# Nanobody variants against the protease Prp

The target was the ribosomal processing cysteine protease Prp from Tissierellia bacterium.

Target sequence: MIKVVFEQEDDYILAFSSKGHAGLAAEGEDIVCAAVSALLFSVVNTLDHYRAMIDLRMSDKGYLRCEIKEGHRDKEIQAILQVAKVGIDSIVQEYSQYISVVVIDRRIMSC

Starting nanobody (both chains numbered sequentially): QVQLVESGGGLVQAGGSLRLSCAASGRIDSDYTMGWFRQAPGKEREFVAAIRLRGNYEYYADSVKGRFTISRDNAKNTVYLQMNSLKPEDTAVYYCAAMRTKSPGPFRPDYYDYWGQGTQVTVSS

Predicted starting complex, target first:
């Protein structure tokens, strides 16, 4: 199963990560892995094109973490990050047995 | 034109640590990615780790993630590979490589234009 995590503060996305494999169901797994990879790579590359201040860590086996270090509340940066969120939500809607998504709000951890 | 010189290889016991260095000279700038590949006898050259020389973009083979750390010192045009918790299967010749940064990532050896001569790492059990 692929696990995607979005981290937010005041409803602004500031980080996302993806890890894991979709399991043994070859047909559905291939589609989901390809869709997640194409989407998240495009988002990272677009953030880089817009010169967003990001920390990126990736592996060759499907781990990815992208964090916005500065200016994540900028309108253009949030629009690019929302492509990742909307796209992942759409994939989950069709392929929920292969992918899960979690949203973490950093501001509520202190209660 | 870029020249790469590796150092820091050697013999170490399993569980030990080594730090590899790759000094770059010539026309290298922040638009480059530098990385490490390794090749054991009878095997194909495999990706280990890479880092862009601009920003904080780090890439790892899954087999070394959590054990190896890549870093850079741009003032010295040097990239480092800190190798911890070494295993006998990490035994290989380690090659430094450099390429002009490309999307989506630096995992394939045929993307790299410049290569060092390699440094031997041997991990004994």

All structures and binding effects described here were inferred by computation, and none was observed in an experiment.

## S103P

The binder's S103, in CDR3, made only glancing contact with the target's helical residue N45. The variant with proline here was much less likely to bind, by the model, and yielded no reliable complex. So light a contact hardly explained the loss. Proline restricts the backbone and lacks an amide hydrogen, which may have distorted the loop.

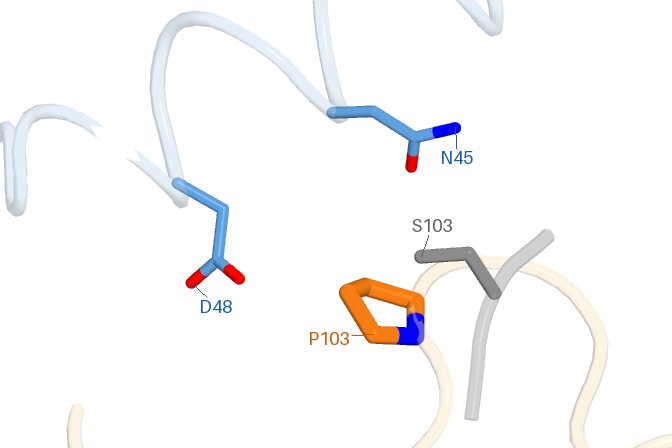
S103P near target N45 and D48, with the old side chain in gray, the new one in orange and target residues in blue. Throughout, dashed lines are the polar contacts of just the one model drawn; only those that persist from model to model count as bonds in the text.

## R54K

In CDR2, the binder's R54 formed a salt bridge with the target's helical residue D48. Replacing it with lysine was computed to be strongly unfavorable, and the binder could not be placed with confidence. Since the charge was preserved, arginine's longer reach and flat, hydrogen-bonding guanidinium group probably mattered too.

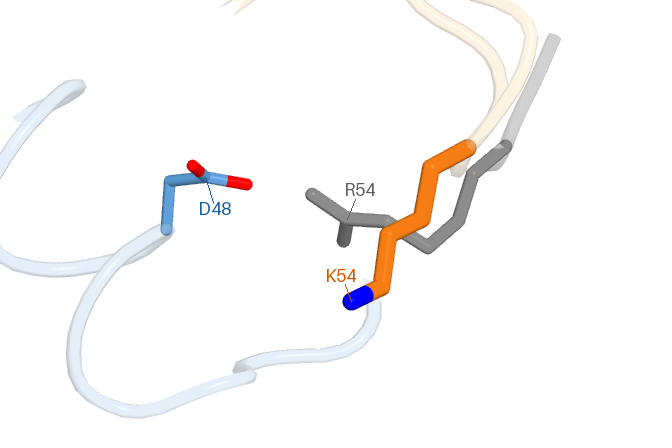
R54K overlaid on the parent's pose, beside target D48.

## N56L/Y57W/F107R

The binder's N56 hydrogen-bonded to and lay against target D55, while its backbone paired with target L56. Binder Y57 hydrogen-bonded to target D48 and packed against D48, I54 and L56. In CDR3, F107 rested on target M58, S59 and D60.

This variant came out far behind in the prediction, with no trustworthy pose. It removed polar groups, enlarged a packed ring and exchanged another ring for a charge, so no single cause could be identified.

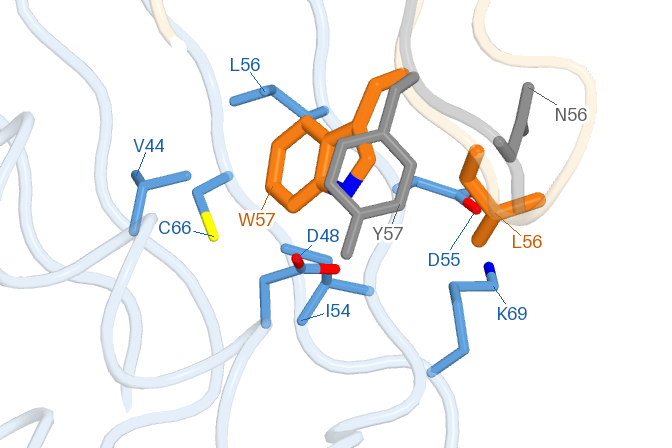
Y57W and N56L overlaid on the parent's pose, near target D48, I54, D55 and L56.

## N56Q

This mutation lengthened the binder's N56, the partner of target D55 and L56, by one methylene while keeping its amide. The variant was expected to be a weaker binder. It docked differently, with Q56 against target S100 and its backbone hydrogen-bonded to target V101. The shorter asparagine may have held the amide at a distance that suited D55 in the original pose.

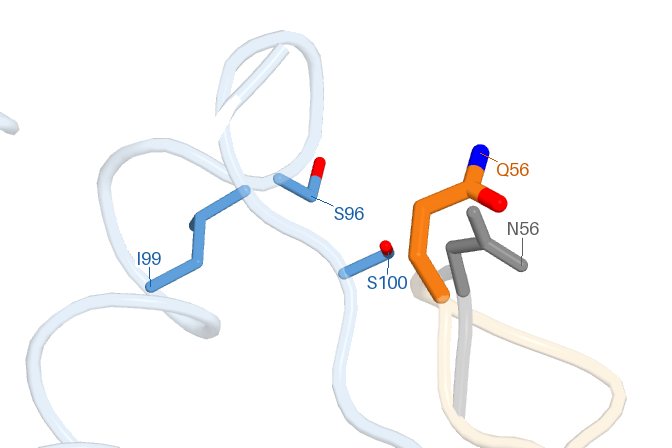
N56Q with the old binder overlaid on the variant's pose, near target S96, I99 and S100.

## Y57F/E58I/Y111E

The binder's Y57 offered its hydroxyl to target D48 and its ring to D48, I54 and L56. Binder E58 formed a salt bridge with target R57 and backbone hydrogen bonds with target L56 and M58. Y111, in CDR3, had no lasting contact.

The combination came out ahead in the prediction and became the parent. F57 kept the ring's packing without the hydrogen bond, I58 kept the backbone pairing and lay against target R57, and E111 made no persistent contact. Elsewhere, binder Y60 lost its packing on target R57, and binder D62 came near the like-charged target D60.

Neither the hydroxyl nor that salt bridge was therefore essential in the model. Isoleucine favors extended backbones and may have steadied the strand pairing, although the three mutations could not be separated.

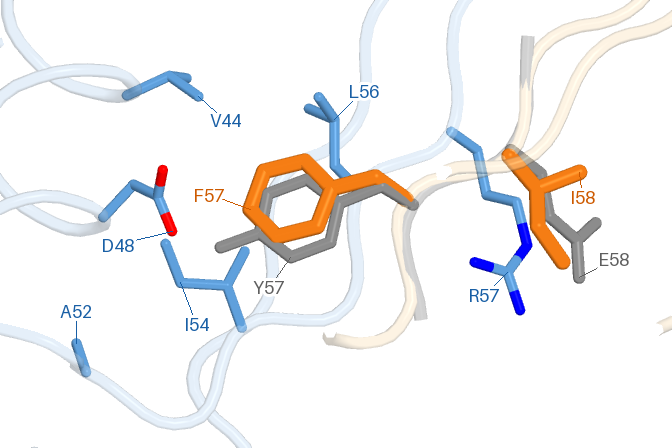
Y57F and E58I near target D48, I54, L56 and R57.

## T101Y

T101, in the binder's CDR3, had no regular partner on the target. With tyrosine there, the design was more likely to bind, by the model, and it was carried forward as the parent. Y101 formed a hydrogen bond with target N45. The longer side chain apparently delivered a hydroxyl across a gap that threonine could not span.

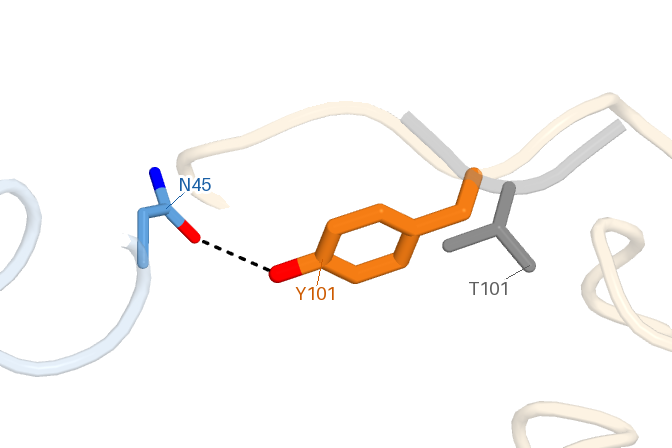
T101Y beside target N45.

## R52P/I58R/Y59L

All three positions lay in the binder's CDR2. R52 formed a salt bridge with target D48, I58 paired its backbone with target L56 and M58, and Y59 packed against those same residues.

The variant was expected to be a much weaker binder, and no dependable pose emerged. Proline removed a partner for D48 and could have disrupted the binder's strand, while the new arginine risked repulsion from target R57. Either, or the smaller side chain at 59, could have contributed.

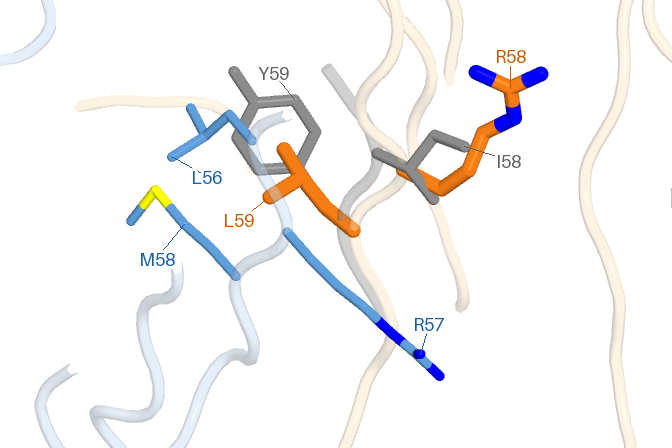
I58R and Y59L overlaid on the parent's pose, near target L56, R57 and M58.

## R54K/N56D/F57I

The binder's R54 paired with target D48, though it also lay near the positive target R51. Binder N56 hydrogen-bonded to target D55, and F57 covered target D48, I54 and L56.

These mutations were computed to be highly unfavorable, leaving the docking uncertain. R54K alone had already been costly in an earlier parent. An aspartate facing target D55 and the loss of the ring at 57 may have added to the damage.

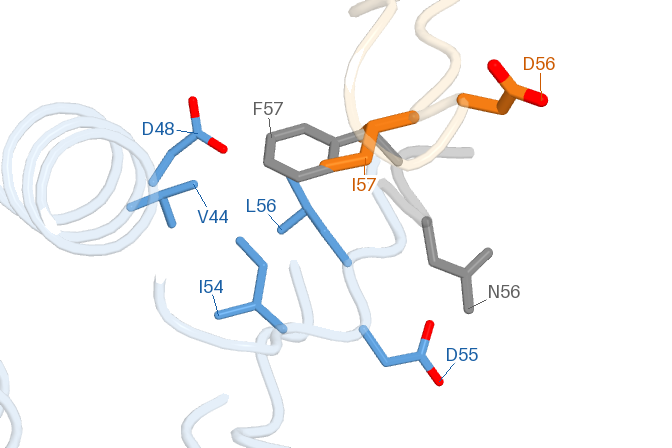
F57I and N56D near target D48, I54, D55 and L56.

## R54Y/M99T

Here the binder's R54, bridging to target D48 beside target R51, was changed along with M99, a CDR3 residue without steady contact. The pair came out behind in the prediction. Y54 gave up the salt bridge and packed against R51, while T99 found no lasting partner.

Losing the bridge was the likeliest cost, though M99T was not tested alone. The ring's contact with R51 may explain why the drop was milder than with lysine.

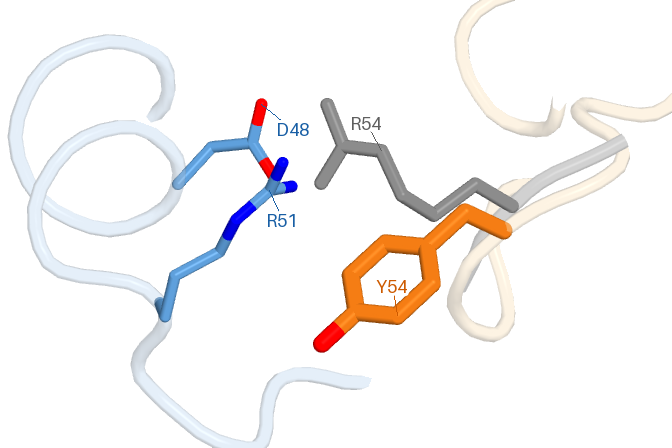
R54Y beside target D48 and R51.

## R52Y/Y59F/Y101N

In the parent, binder R52 formed a salt bridge with target D48, Y59 lay on target L56 and M58, and Y101 hydrogen-bonded to target N45. The variant was far less likely to bind, by the model.

The pose shifted. Y52 packed on target L56 and M58, F59 on L56, R57 and M58, and N101 only brushed N45 and D48. Binder L53 now lay against target D48, and the backbones of binder R54 and G55 hydrogen-bonded to it, but binder N56 lost its hold on target D55 and L56. The new contacts apparently did not compensate for the polar ones lost.

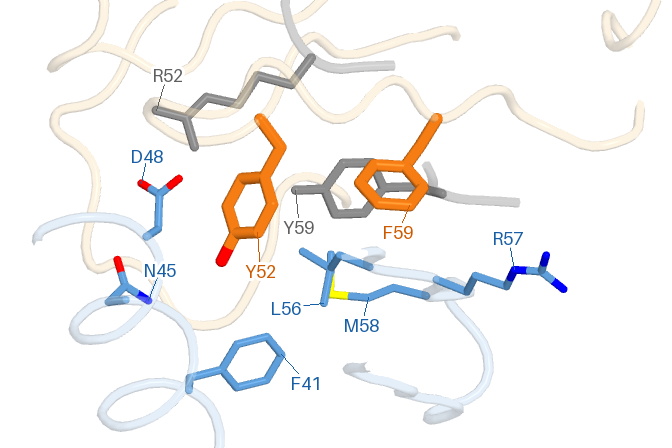
Y59F and R52Y near target D48, L56, R57 and M58.

## Y101D/S103A

The binder's Y101 and S103 both hydrogen-bonded to target N45 in this parent. Changing them together gave a design expected to be a weaker binder. D101 had no stable contact, and A103 only grazed N45. Aspartate was probably too short to reach that amide, and alanine had no hydroxyl to offer it.

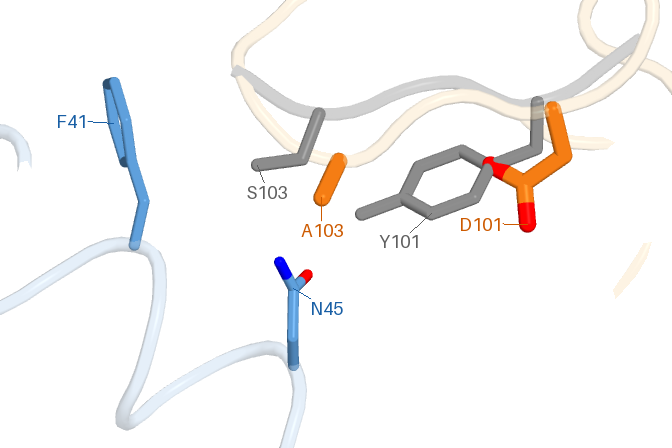
S103A and Y101D near target F41 and N45.

## R54P/F107K

The binder's R54 engaged target D48, and F107 lay across target M58, S59 and D60. This pair of mutations was computed to be very unfavorable, and the model settled on no credible complex. Proline removed the salt bridge and constrained CDR2, while lysine replaced a broad packing surface with a flexible, charged chain. Their separate effects remained unknown.

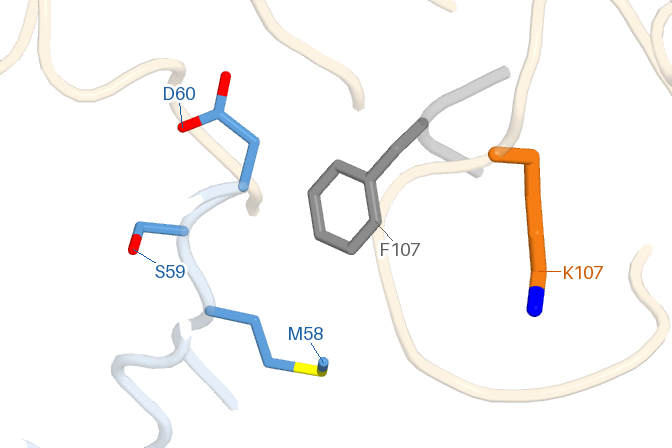
F107K overlaid on the parent's pose, near target M58, S59 and D60.

## S103A

This variant removed only the hydroxyl through which binder S103 bonded to target N45. It came out about level in the prediction, and the parent was retained. A103 packed against target F41, perhaps offsetting the lost bond.

The result pointed to Y101D as the main cost in Y101D/S103A. It also suggested that proline's effect on the backbone, more than the missing hydroxyl, had hurt S103P.

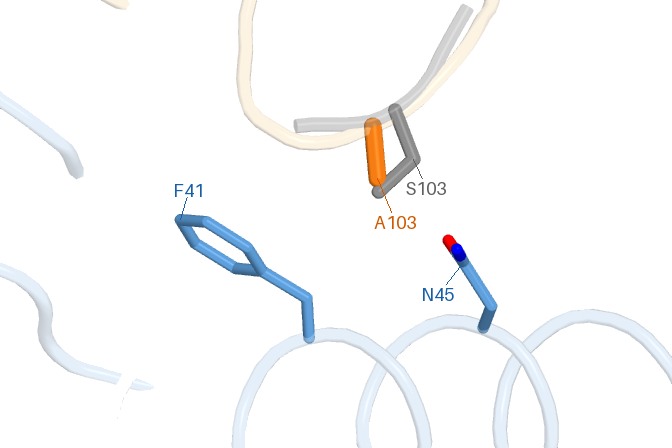
S103A near target F41 and N45.

## R54L

Leucine replaced the binder's R54, removing both its salt bridge to target D48 and its like-charge proximity to target R51. The variant was much less likely to bind, by the model, and had no convincing pose. Any relief of repulsion seemed small beside the loss of arginine's hold on D48.

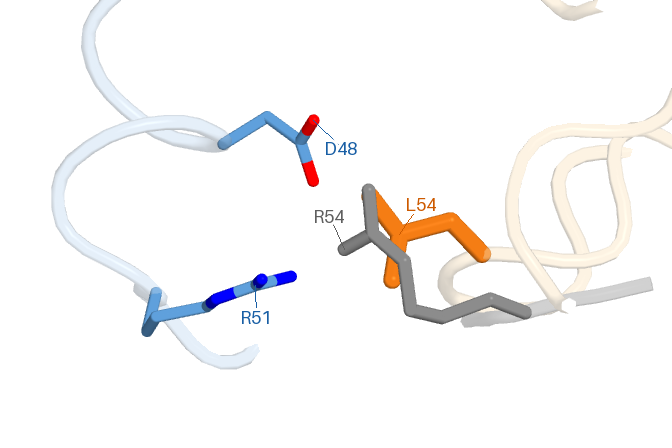
R54L overlaid on the parent's pose, near target D48 and R51.

## F57I/Y101D/P104V

The binder's F57 packed against target D48, I54 and L56, Y101 hydrogen-bonded to target N45, and P104 in CDR3 rested on target F41. The variant fell far behind in the prediction and could not be docked reliably. Y101D was already suspect, but the losses of the aromatic ring at 57 and the proline at 104 could also have mattered.

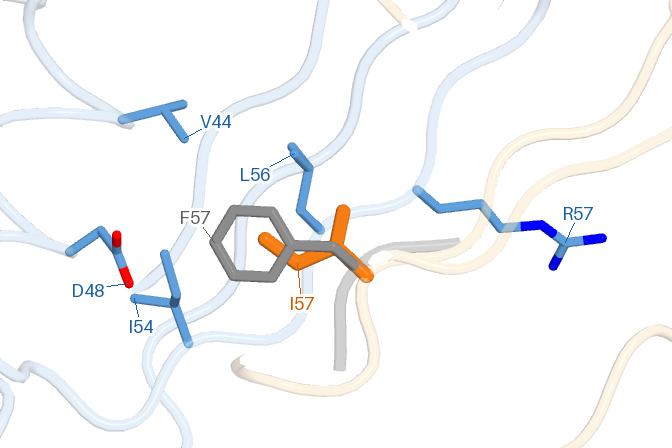
F57I overlaid on the parent's pose, near target V44, D48, I54 and L56.

## Y59T

The ring of binder Y59 lay against target L56 and M58. Exchanging it for threonine was computed to be roughly neutral, so the parent stayed. T59 packed on target M58 and S59, while binder F57 gained contact with target V44, and binder P104 with target V44 and L56. Neighboring residues seemed able to make up for the smaller side chain.

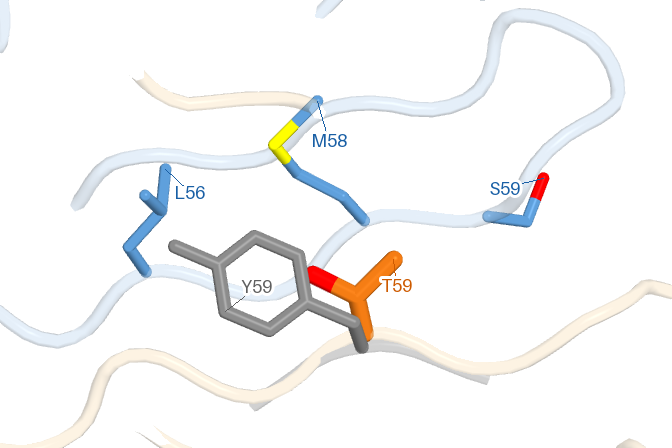
Y59T near target L56, M58 and S59.

## P104G/P106A

Of these two prolines in the binder's CDR3, P104 packed against target F41 and P106 had no sustained contact. The variant was expected to be a stronger binder and became the parent.

G104 only skimmed target F41 and M58, A106 still had no steady partner, and binder F57 gained packing on target V44. The mutated residues' own contacts did not explain the gain. Freeing the loop may have let the interface settle more closely, but neither mutation was tested alone.

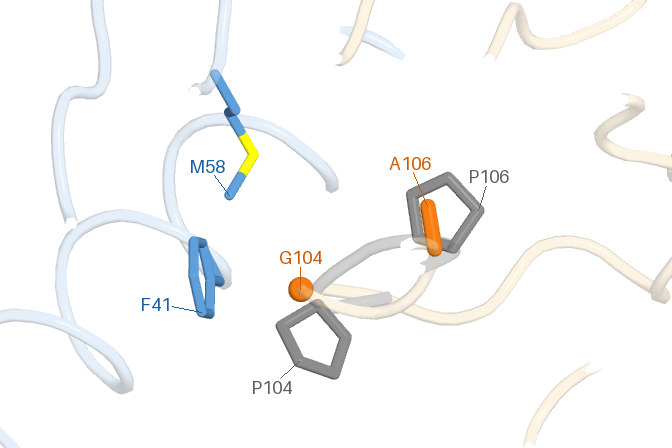
P104G and P106A near target F41 and M58.

## N56H/Y59L/Y101I

The binder's N56 bonded to target D55 and the backbone of L56, Y59 now packed only on target M58, and Y101 hydrogen-bonded to target N45. The combination was computed to be sharply unfavorable, with no well-defined pose. Isoleucine could not hydrogen-bond to N45 through its side chain, and histidine may have fitted poorly against D55, but the three effects were not separable.

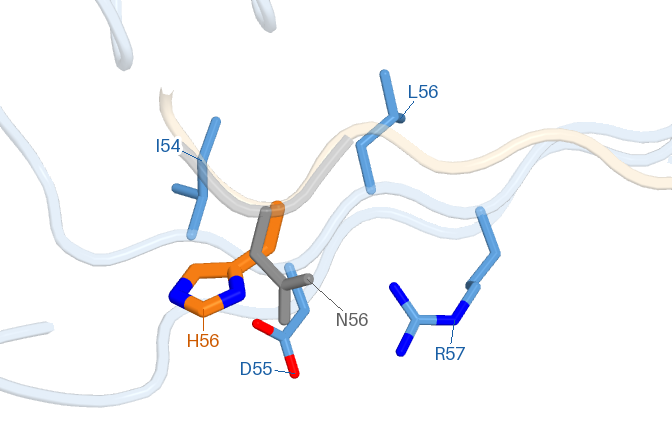
N56H overlaid on the parent's pose, near target I54, D55, L56 and R57.

## The resulting design and the target's preferences

The best design carried Y57F/E58I/T101Y/P104G/P106A/Y111E. It came out far ahead of the start in the prediction, with a confidently modelled interface.

Final sequence: QVQLVESGGGLVQAGGSLRLSCAASGRIDSDYTMGWFRQAPGKEREFVAAIRLRGNFIYYADSVKGRFTISRDNAKNTVYLQMNSLKPEDTAVYYCAAMRYKSGGAFRPDEYDYWGQGTQVTVSS

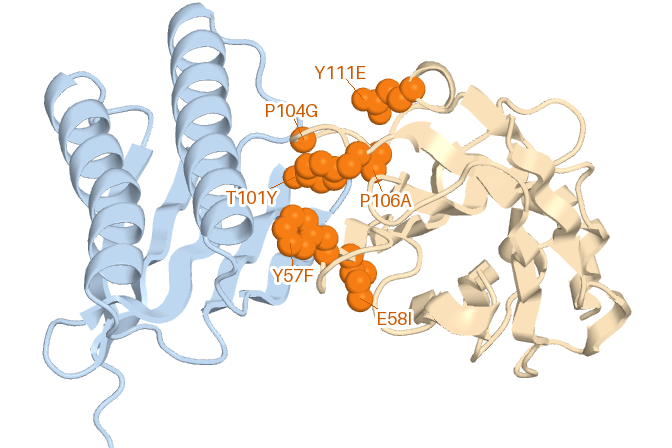
The final complex, with the target in pale blue, the binder in pale orange and side chains that differ from the start as orange spheres.

The predictions favored a binder that paired with the target's strand while gripping the neighboring helix. Binder residues 56, 58 and 60 made backbone hydrogen bonds along target L56, M58 and D60, and binder D62 extended the contact to target D60 and K61. On that strand, asparagine at binder position 56 suited target D55, and the strand-forming isoleucine served at 58.

On the helix, the predictions favored arginines at binder positions 52 and 54 for target D48, and a long hydrogen-bonding side chain, tyrosine, at 101 for target N45. The evidence for arginine was firmer at 54, since 52 changed only in combinations. Binder F57 covered target V44, D48, I54 and L56, and F107 covered M58, S59 and D60. Both phenylalanines seemed worth keeping, although neither was replaced alone.

There was room for threonine at binder position 59 and alanine at 103, and glycine at 104 with alanine at 106 was preferred to the two prolines. The predictions argued against replacing R54, even with lysine, and against lengthening N56, shortening Y101 or putting proline at 103.